# Side-chain substitutions in a minibinder against a GNAT-family acetyltransferase

The target was a GNAT-family acetyltransferase from Katanobacteria, and the sequence used may represent one domain of the protein. The site consisted mainly of strands bearing both hydrophobic and charged side chains, together with nearby loops and helices.

Target sequence: MKNKHEIQKAQQSDIPDIVKIHRKCIVTTNSKHYPEEVIKEWVETINEKGVSDQITTTQWYVLKLTGQTIGFAQIDTGKGVLYQIHIDPDFQNQGYGKTLLNFLIGEFRNSGTEKITLLATLNAVPFYETNGFTRNEDTTIPLVKEFIDMVEMQRNL

The starting design was a helical minibinder of 85 residues: SEKEEKRKAYVKAAREILRYMKKKGVTAEELLDNPDDPRIQKIVEEIKEKFKKALKKIAKYFDNPDEDDAFDKFLRILAYFEQRL

Modelled complex:
Amino acid sequence: MKNKHEIQKAQQSDIPDIVKIHRKCIVTTNSKHYPEEVIKEWVETINEKGVSDQITTTQWYVLKLTGQTIGFAQIDTGKGVLYQIHIDPDFQNQGYGKTLLNFLIGEFRNSGTEKITLLATLNAVPFYETNGFTRNEDTTIPLVKEFIDMVEMQRNL
Amino acid sequence: SEKEEKRKAYVKAAREILRYMKKKGVTAEELLDNPDDPRIQKIVEEIKEKFKKALKKIAKYFDNPDEDDAFDKFLRILAYFEQRL
């Protein structure tokens, strides 16, 4: 059977997979664009409690391929904010990121959102530009001791 | 370069304010979303008085002469990151 995918609202049972994918993305994908000391601090901030605290207050989705979670996203339609999209590194560059983004844009439109804003990691900027987002400005996000350089981007709907 | 100097100054200023916020046990979202809470109002006032130089550096980084607006933007950026954890 050719790859069947489903996008679902995230459930509490999805949290372990969400954390695993996020950490894997940080150490595999983000690590190519950030110093090792930044990556070490960043990955340590990702845990199940953090997801559990937010899973009911913002909108979380998981992308599943034949029952396997291969990606997730988090948005806030009330604020017009796209917090994150992550695809398991083993499944990247196969169109799943765009598939998930198009779903999220639909959710924003259905909620009446007129503009989406986000902070992109350096490696994600080309992905968002290809998908109609424009750069607003560079910014820097504090961790514990280190900082993460990011790009504020936006798209009108 | 001037851009890198502004970034370095911003980073130092942000660290000072973040250290104080952690000492007080508050998040950026709490500071933004509770403007009528007396505890929050006091913390915001303390930050503005104790960290005047840091707030000027943050305002300069954002090219925004309104320091209150710049601080609000700084808090929104921090809150974005807090949600991504």

All structures and binding effects described here were computational predictions, and none was measured experimentally. Each round modified the best design up to that point, termed the reference, and was compared with it.

## Round 1: A14→S

Binder A14, in helix 1, only grazed target F147. With A14→S, predicted binding stayed about where it was. Serine packed against F147, but the binder lost contacts with target K145 and L119 elsewhere. The added hydroxyl apparently offered no net benefit, and alanine was retained.

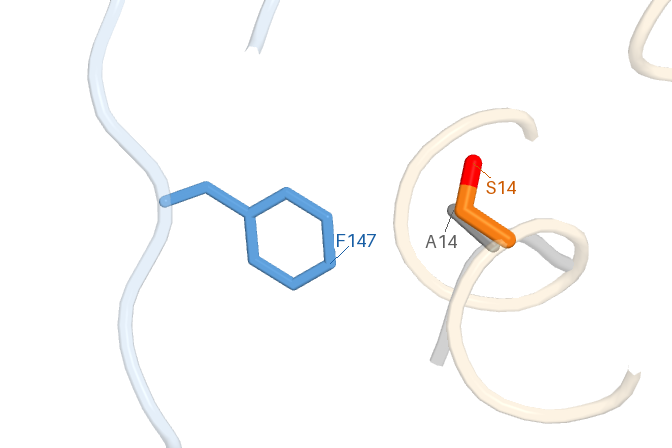
A14→S beside target F147, with the old side chain in gray, the new one in orange and the target in blue. These views use one predicted model apiece and draw its polar contacts as dashes; only those that persist from model to model count as bonds in the text.

## Round 2: F81→W

Binder F81, in helix 5, lay against target I141, L143 and I148. According to the model, F81→W probably enhanced recognition of the target, and the variant became the reference.

Tryptophan kept those partners and also reached target W42 and M150. Its larger ring likely filled this hydrophobic patch more completely, outweighing lost hydrogen bonds to target Q54 and L119 and lost packing against target T45.

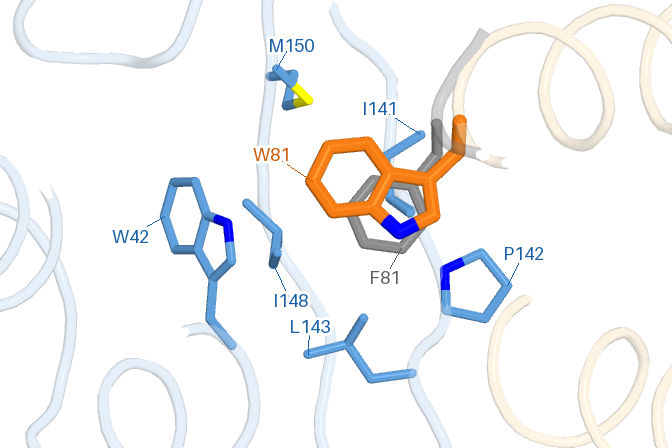
F81→W among target W42, I141, L143, I148 and M150.

## Round 3: Y80→M

Binder Y80, also in helix 5, contacted target V81, Y83, L118 and L119 and hydrogen-bonded to the target backbone at L82, Y83 and L119. The Y80→M variant was a stronger predicted binder than the reference and replaced it.

Methionine gave up the hydrogen bonds and packed against target V81, L118, L119 and E152. Binder I77 gained contact with target L119, while binder R84 lost its hold on target Y83. A flexible, nonpolar side chain may have fitted this largely aliphatic surface better than a rigid ring.

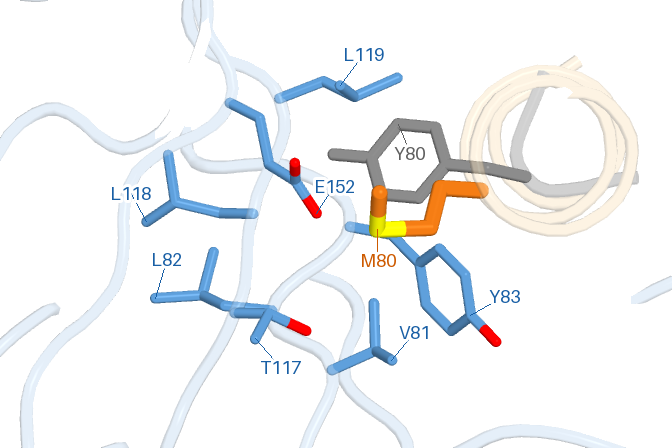
Y80→M with target V81, Y83, L118, L119 and E152.

## Round 4: L18→M and F62→Y

Binder L18, in helix 1, made marginal contact with target P142, and binder F62, in helix 4, rested against target E137. Together, L18→M and F62→Y pushed predicted binding upward, and both were carried forward.

Methionine packed against P142, while tyrosine kept the E137 contact and added a hydrogen bond to target T139. Binder V11 and I77 also gained packing against target P142 and E152, respectively. The longer reach of methionine or the new hydroxyl could each explain the gain, but neither was tested alone.

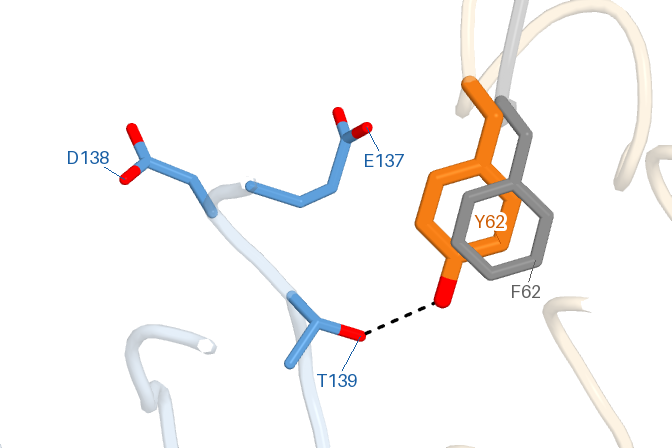
F62→Y beside target E137, D138 and T139.

## Round 5: R84→M

Binder R84, at the end of helix 5, packed against target Q84, bonded to it through its own backbone, and hydrogen-bonded to the backbone of target L119. R84→M made for an essentially unchanged binder in the prediction and was not kept. Methionine lay against target Y83 instead, and binder E82 gained a backbone hydrogen bond to target Q54. These gains may have offset the lost contacts.

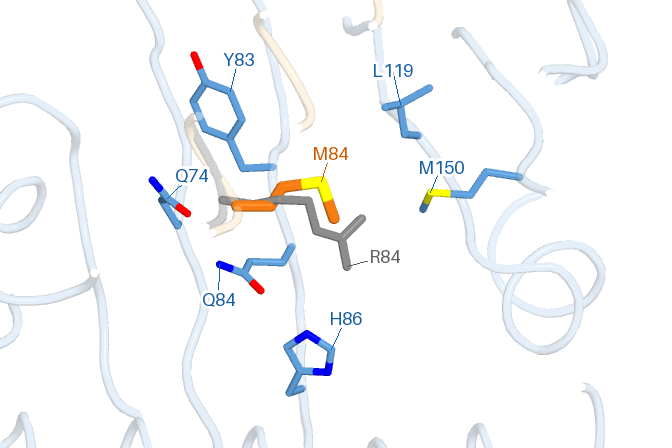
R84→M near target Y83, Q84 and L119.

## Round 6: R7→K and E45→D

Binder R7, in helix 1, formed a salt bridge with target D149 and contacted target T140 and F147. Binder E45, in helix 3, had no stable partner on the target. R7→K with E45→D left predicted affinity much as it was, and the reference stood. Lysine reproduced the arginine contacts and aspartate stayed off the interface, suggesting that either long cation could serve opposite D149.

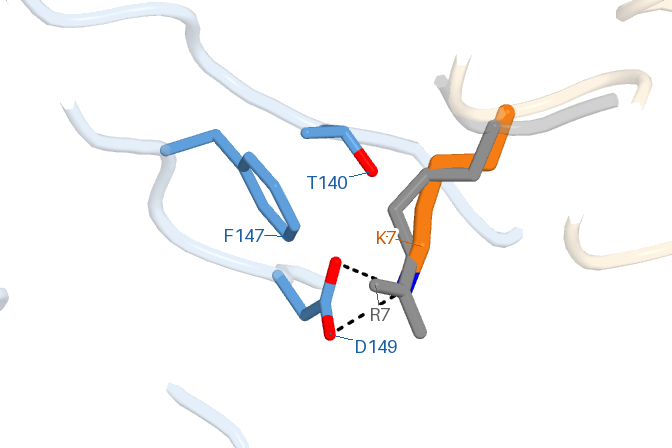
R7→K with target T140, F147 and D149.

## Round 7: R15→Q and L85→T

Binder R15, in helix 1, hydrogen-bonded to the target backbone from L143 to E146, where a strand runs into a loop, and packed against target K145. The binder's terminal L85 brushed target T45, G50 and V51. With R15→Q and L85→T, computed binding held roughly steady, and neither was adopted.

Glutamine retained the bonds to target L143 and V144, and threonine packed against target T45. Glutamine may have preserved enough of arginine's role, although compensation by threonine could not be excluded.

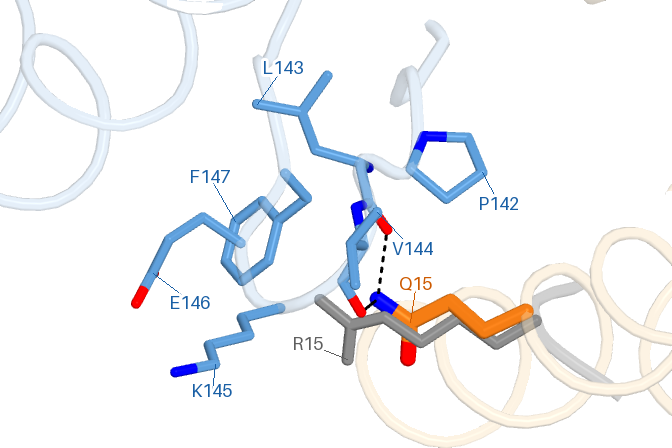
R15→Q beside target residues P142 to F147.

## Round 8: R7→K

R7→K was next made alone, at the binder position facing target T140, F147 and D149. In the model, it probably left recognition intact. Lysine again kept the packing and the salt bridge, supporting the inference that arginine's guanidinium group was not specifically required. The reference was unchanged.

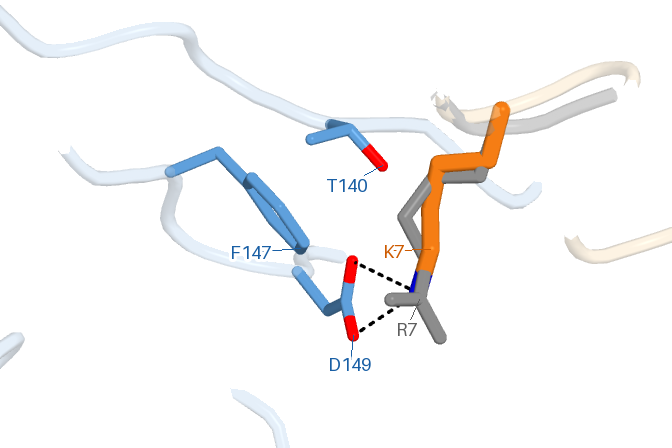
R7→K facing target T140, F147 and D149.

## Round 9: R15→Y

R15→Y placed an aromatic ring where the binder's arginine had bonded to the backbone of target L143 to E146. The variant was a weaker predicted binder than the reference and was set aside.

Tyrosine packed against target P142 and V144 and bonded to the backbone at V144 and E146, but no longer at L143 or K145. Binder R7 and V11 also lost some packing. The rigid ring may have suited this loop less well than a flexible polar chain, despite forming hydrogen bonds.

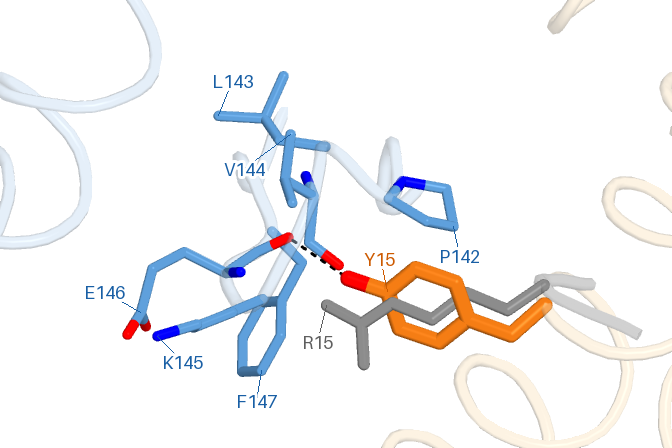
R15→Y alongside target residues P142 to F147.

## Round 10: A14→L

In the reference, binder A14 lay just within reach of target P142. A14→L pushed modelled binding downward and was discarded. Leucine packed against P142, and binder Y10 and R15 gained contacts, but binder R7 and V11 lost packing against target T140, and V11 also against P142. Since serine had been tolerated in the starting design, leucine's bulk may have disturbed the seating of helix 1.

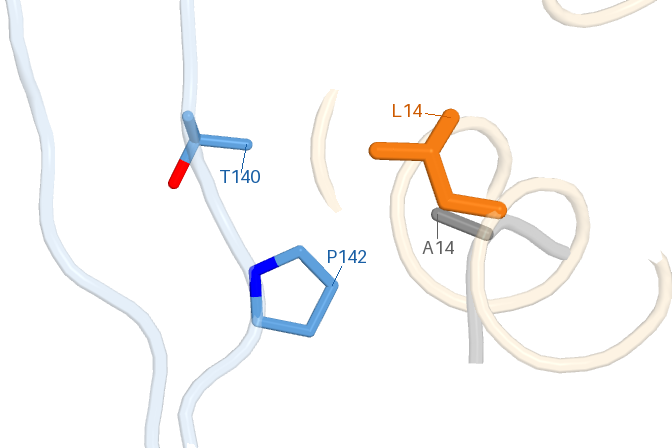
A14→L near target T140 and P142.

## Round 11: A13→G and D69→A

Neither binder A13, in helix 1, nor D69, in helix 5, consistently touched the target. A13→G with D69→A yielded a binder of about the same predicted strength, and the reference was retained. The new residues also lay outside the interface, which likely explained the result.

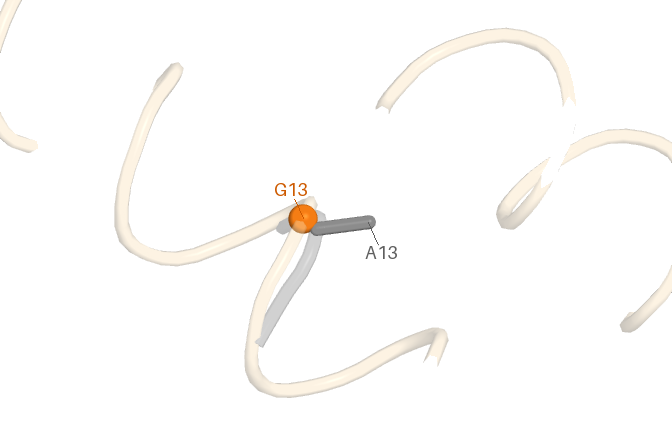
A13→G, with no target residue near enough to be drawn.

## Round 12: D36→N and R84→M

Binder D36 occupied a loop without lasting target contact, whereas binder R84 engaged target Q84 and L119. D36→N with R84→M left expected affinity essentially as it was, and neither was kept. Asparagine found no partner on the target, and methionine again settled against target Y83, apparently an even exchange.

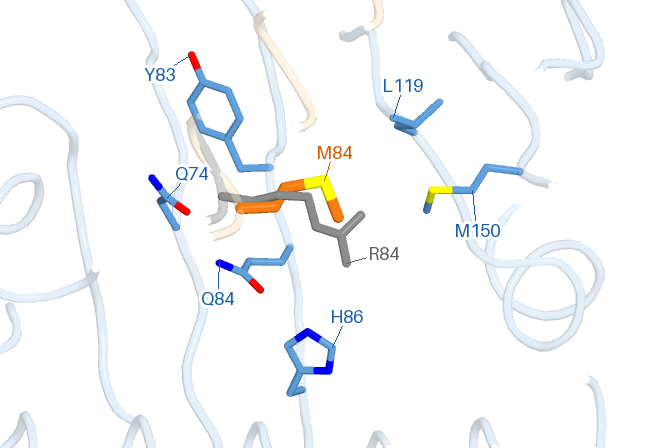
R84→M with target Y83, Q84 and L119.

## Round 13: K73→M and E82→R

In helix 5, binder K73 formed salt bridges with target E137 and E152, while binder E82 had no persistent target contact. With K73→M and E82→R, predicted binding worsened, and the pair was rejected.

Methionine still packed against E137 but could form neither salt bridge, and arginine only grazed target Q54. Binder E29 also lost its salt bridge with target K79. Removing the cation between the target glutamates was a plausible cause, although the substitutions were not separated.

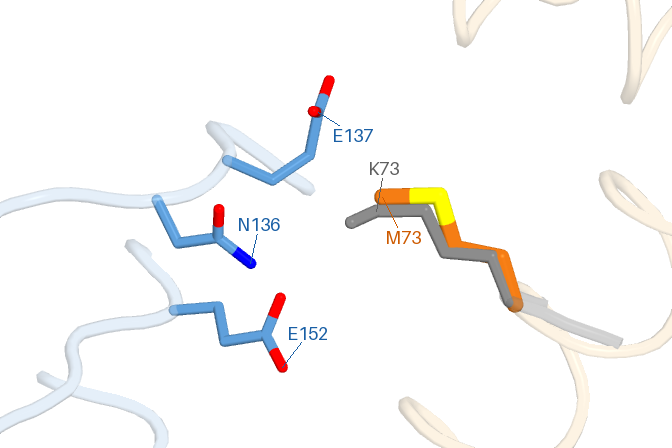
K73→M near target N136, E137 and E152.

## Round 14: R15→N and E82→N

R15→N shortened the binder side chain that bonded to target L143 to E146, and E82→N neutralized one with no regular target partner. By the model's estimate, the pair probably impaired recognition, so the reference remained.

Binder N15 only skimmed target P142 and L143, and binder N82 scarcely reached target Q54. Asparagine was likely too short for the backbone bonds that glutamine had partly preserved, though E82→N may have contributed.

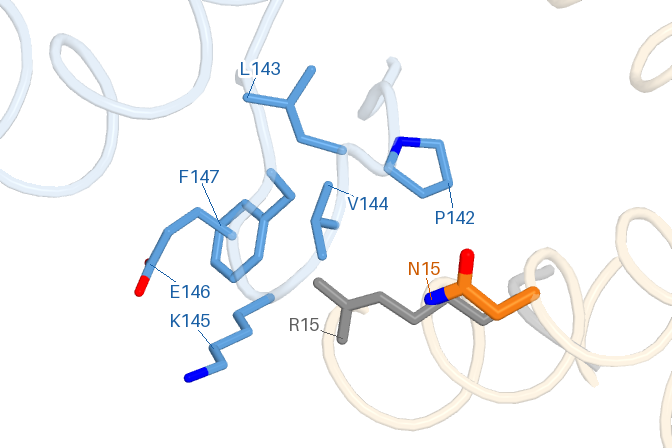
R15→N opposite target residues P142 to F147.

## Round 15: E29→Q

Binder E29, in helix 2, packed against target K79 and formed a salt bridge with it. The E29→Q variant was comparable to the reference in predicted binding and was not adopted. Glutamine kept the packing without the salt bridge, and binder Q83 gained a hydrogen bond to target Q54. This charge pair therefore appeared to be dispensable or readily compensated.

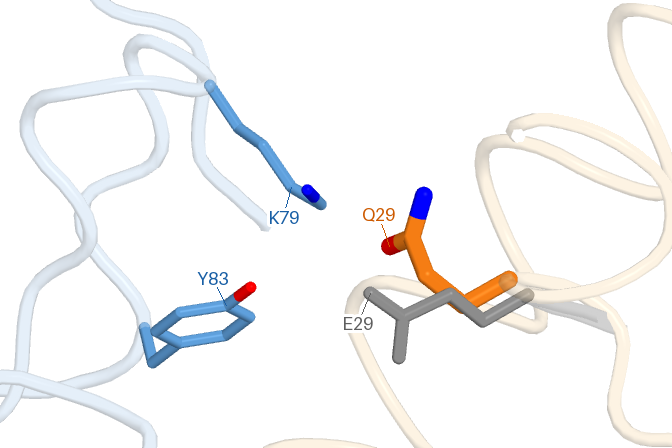
E29→Q beside target K79 and Y83.

## Round 16: R15→I

R15→I put a branched, nonpolar side chain at the binder position that hydrogen-bonded to target L143 to E146. It moved computed binding downward, and arginine was kept. Isoleucine packed only against target P142, and no contacts were lost elsewhere. This was the clearest indication that the bonds to the target backbone mattered and that hydrophobic packing did not replace them.

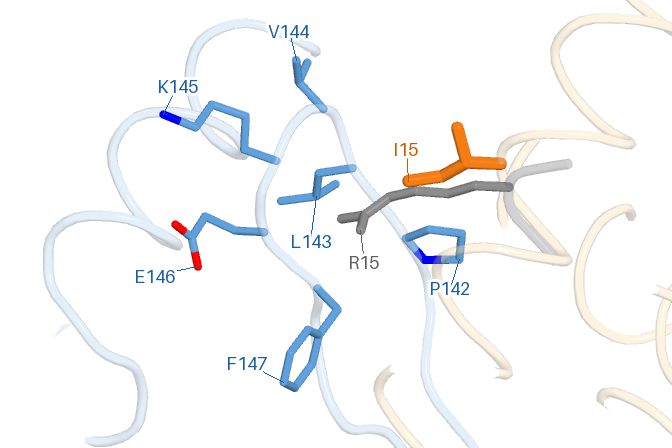
R15→I with target residues P142 to F147.

## Round 17: E45→D and R84→M

Binder E45 lay off the interface, and binder R84 contacted target Q84 and L119. E45→D with R84→M made for a binder predicted to be about equal to the reference, which stood. Aspartate made no stable target contact, and methionine once more met target Y83, suggesting that this position accepted either polar or nonpolar interactions.

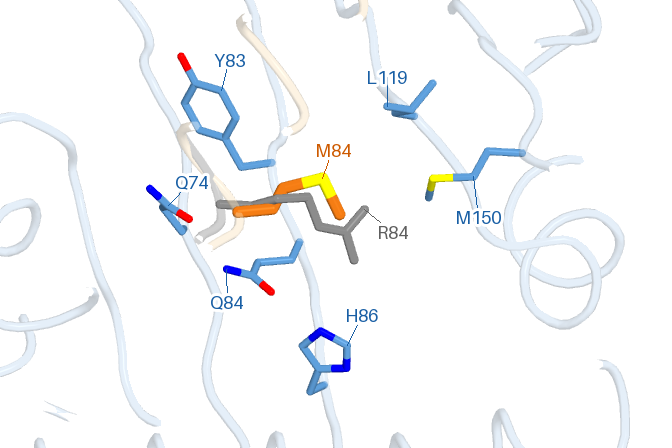
R84→M among target Y83, Q84 and L119.

## Round 18: Q83→S

Binder Q83, in helix 5, packed against target Y83 and used its backbone to hydrogen-bond to target Q74. Q83→S left predicted affinity about the same and was not retained. Serine preserved both interactions, so the glutamine amide probably contributed little.

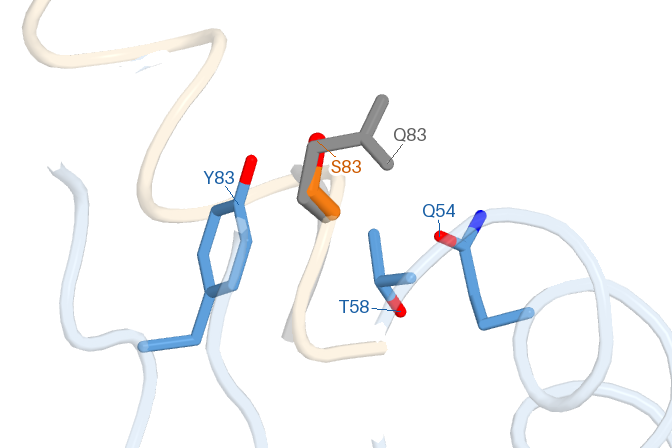
Q83→S near target Q54, T58 and Y83.

## Final design and interface preferences

The best design was the reference established in round 4, carrying L18→M, F62→Y, Y80→M and F81→W. Its predicted binding was far better than that of the starting design, and its interface was modelled with confidence.

Final sequence: SEKEEKRKAYVKAAREIMRYMKKKGVTAEELLDNPDDPRIQKIVEEIKEKFKKALKKIAKYYDNPDEDDAFDKFLRILAMWEQRL

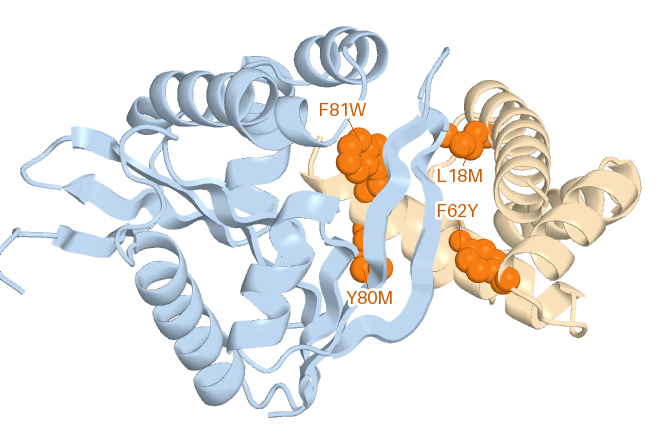
The final complex, with the target in pale blue, the binder in pale orange and side chains that differ from the start as orange spheres.

The predictions favored a hydrophobic anchor on binder helix 5. This comprised a large aromatic residue at position 81, against target W42, I141, I148 and M150, and a flexible nonpolar residue at position 80, against target V81, L118 and L119. Binder M18 and Y62 were favored as a pair, supplying packing against target P142 and a hydrogen bond to target T139.

Around this anchor, the predictions favored a long, flexible hydrogen-bond donor at binder position 15, directed at the target backbone from L143 to E146. A cation at position 73 was probably preferred between target E137 and E152, and either arginine or lysine served at position 7 opposite target D149. Binder positions 29, 83 and 84 tolerated the alternatives tried.

The predictions disfavored bulk at binder position 14 and aromatic, nonpolar or, less certainly, short side chains at position 15. Along helix 1, new packing did not improve predicted binding when it came at the expense of existing contacts.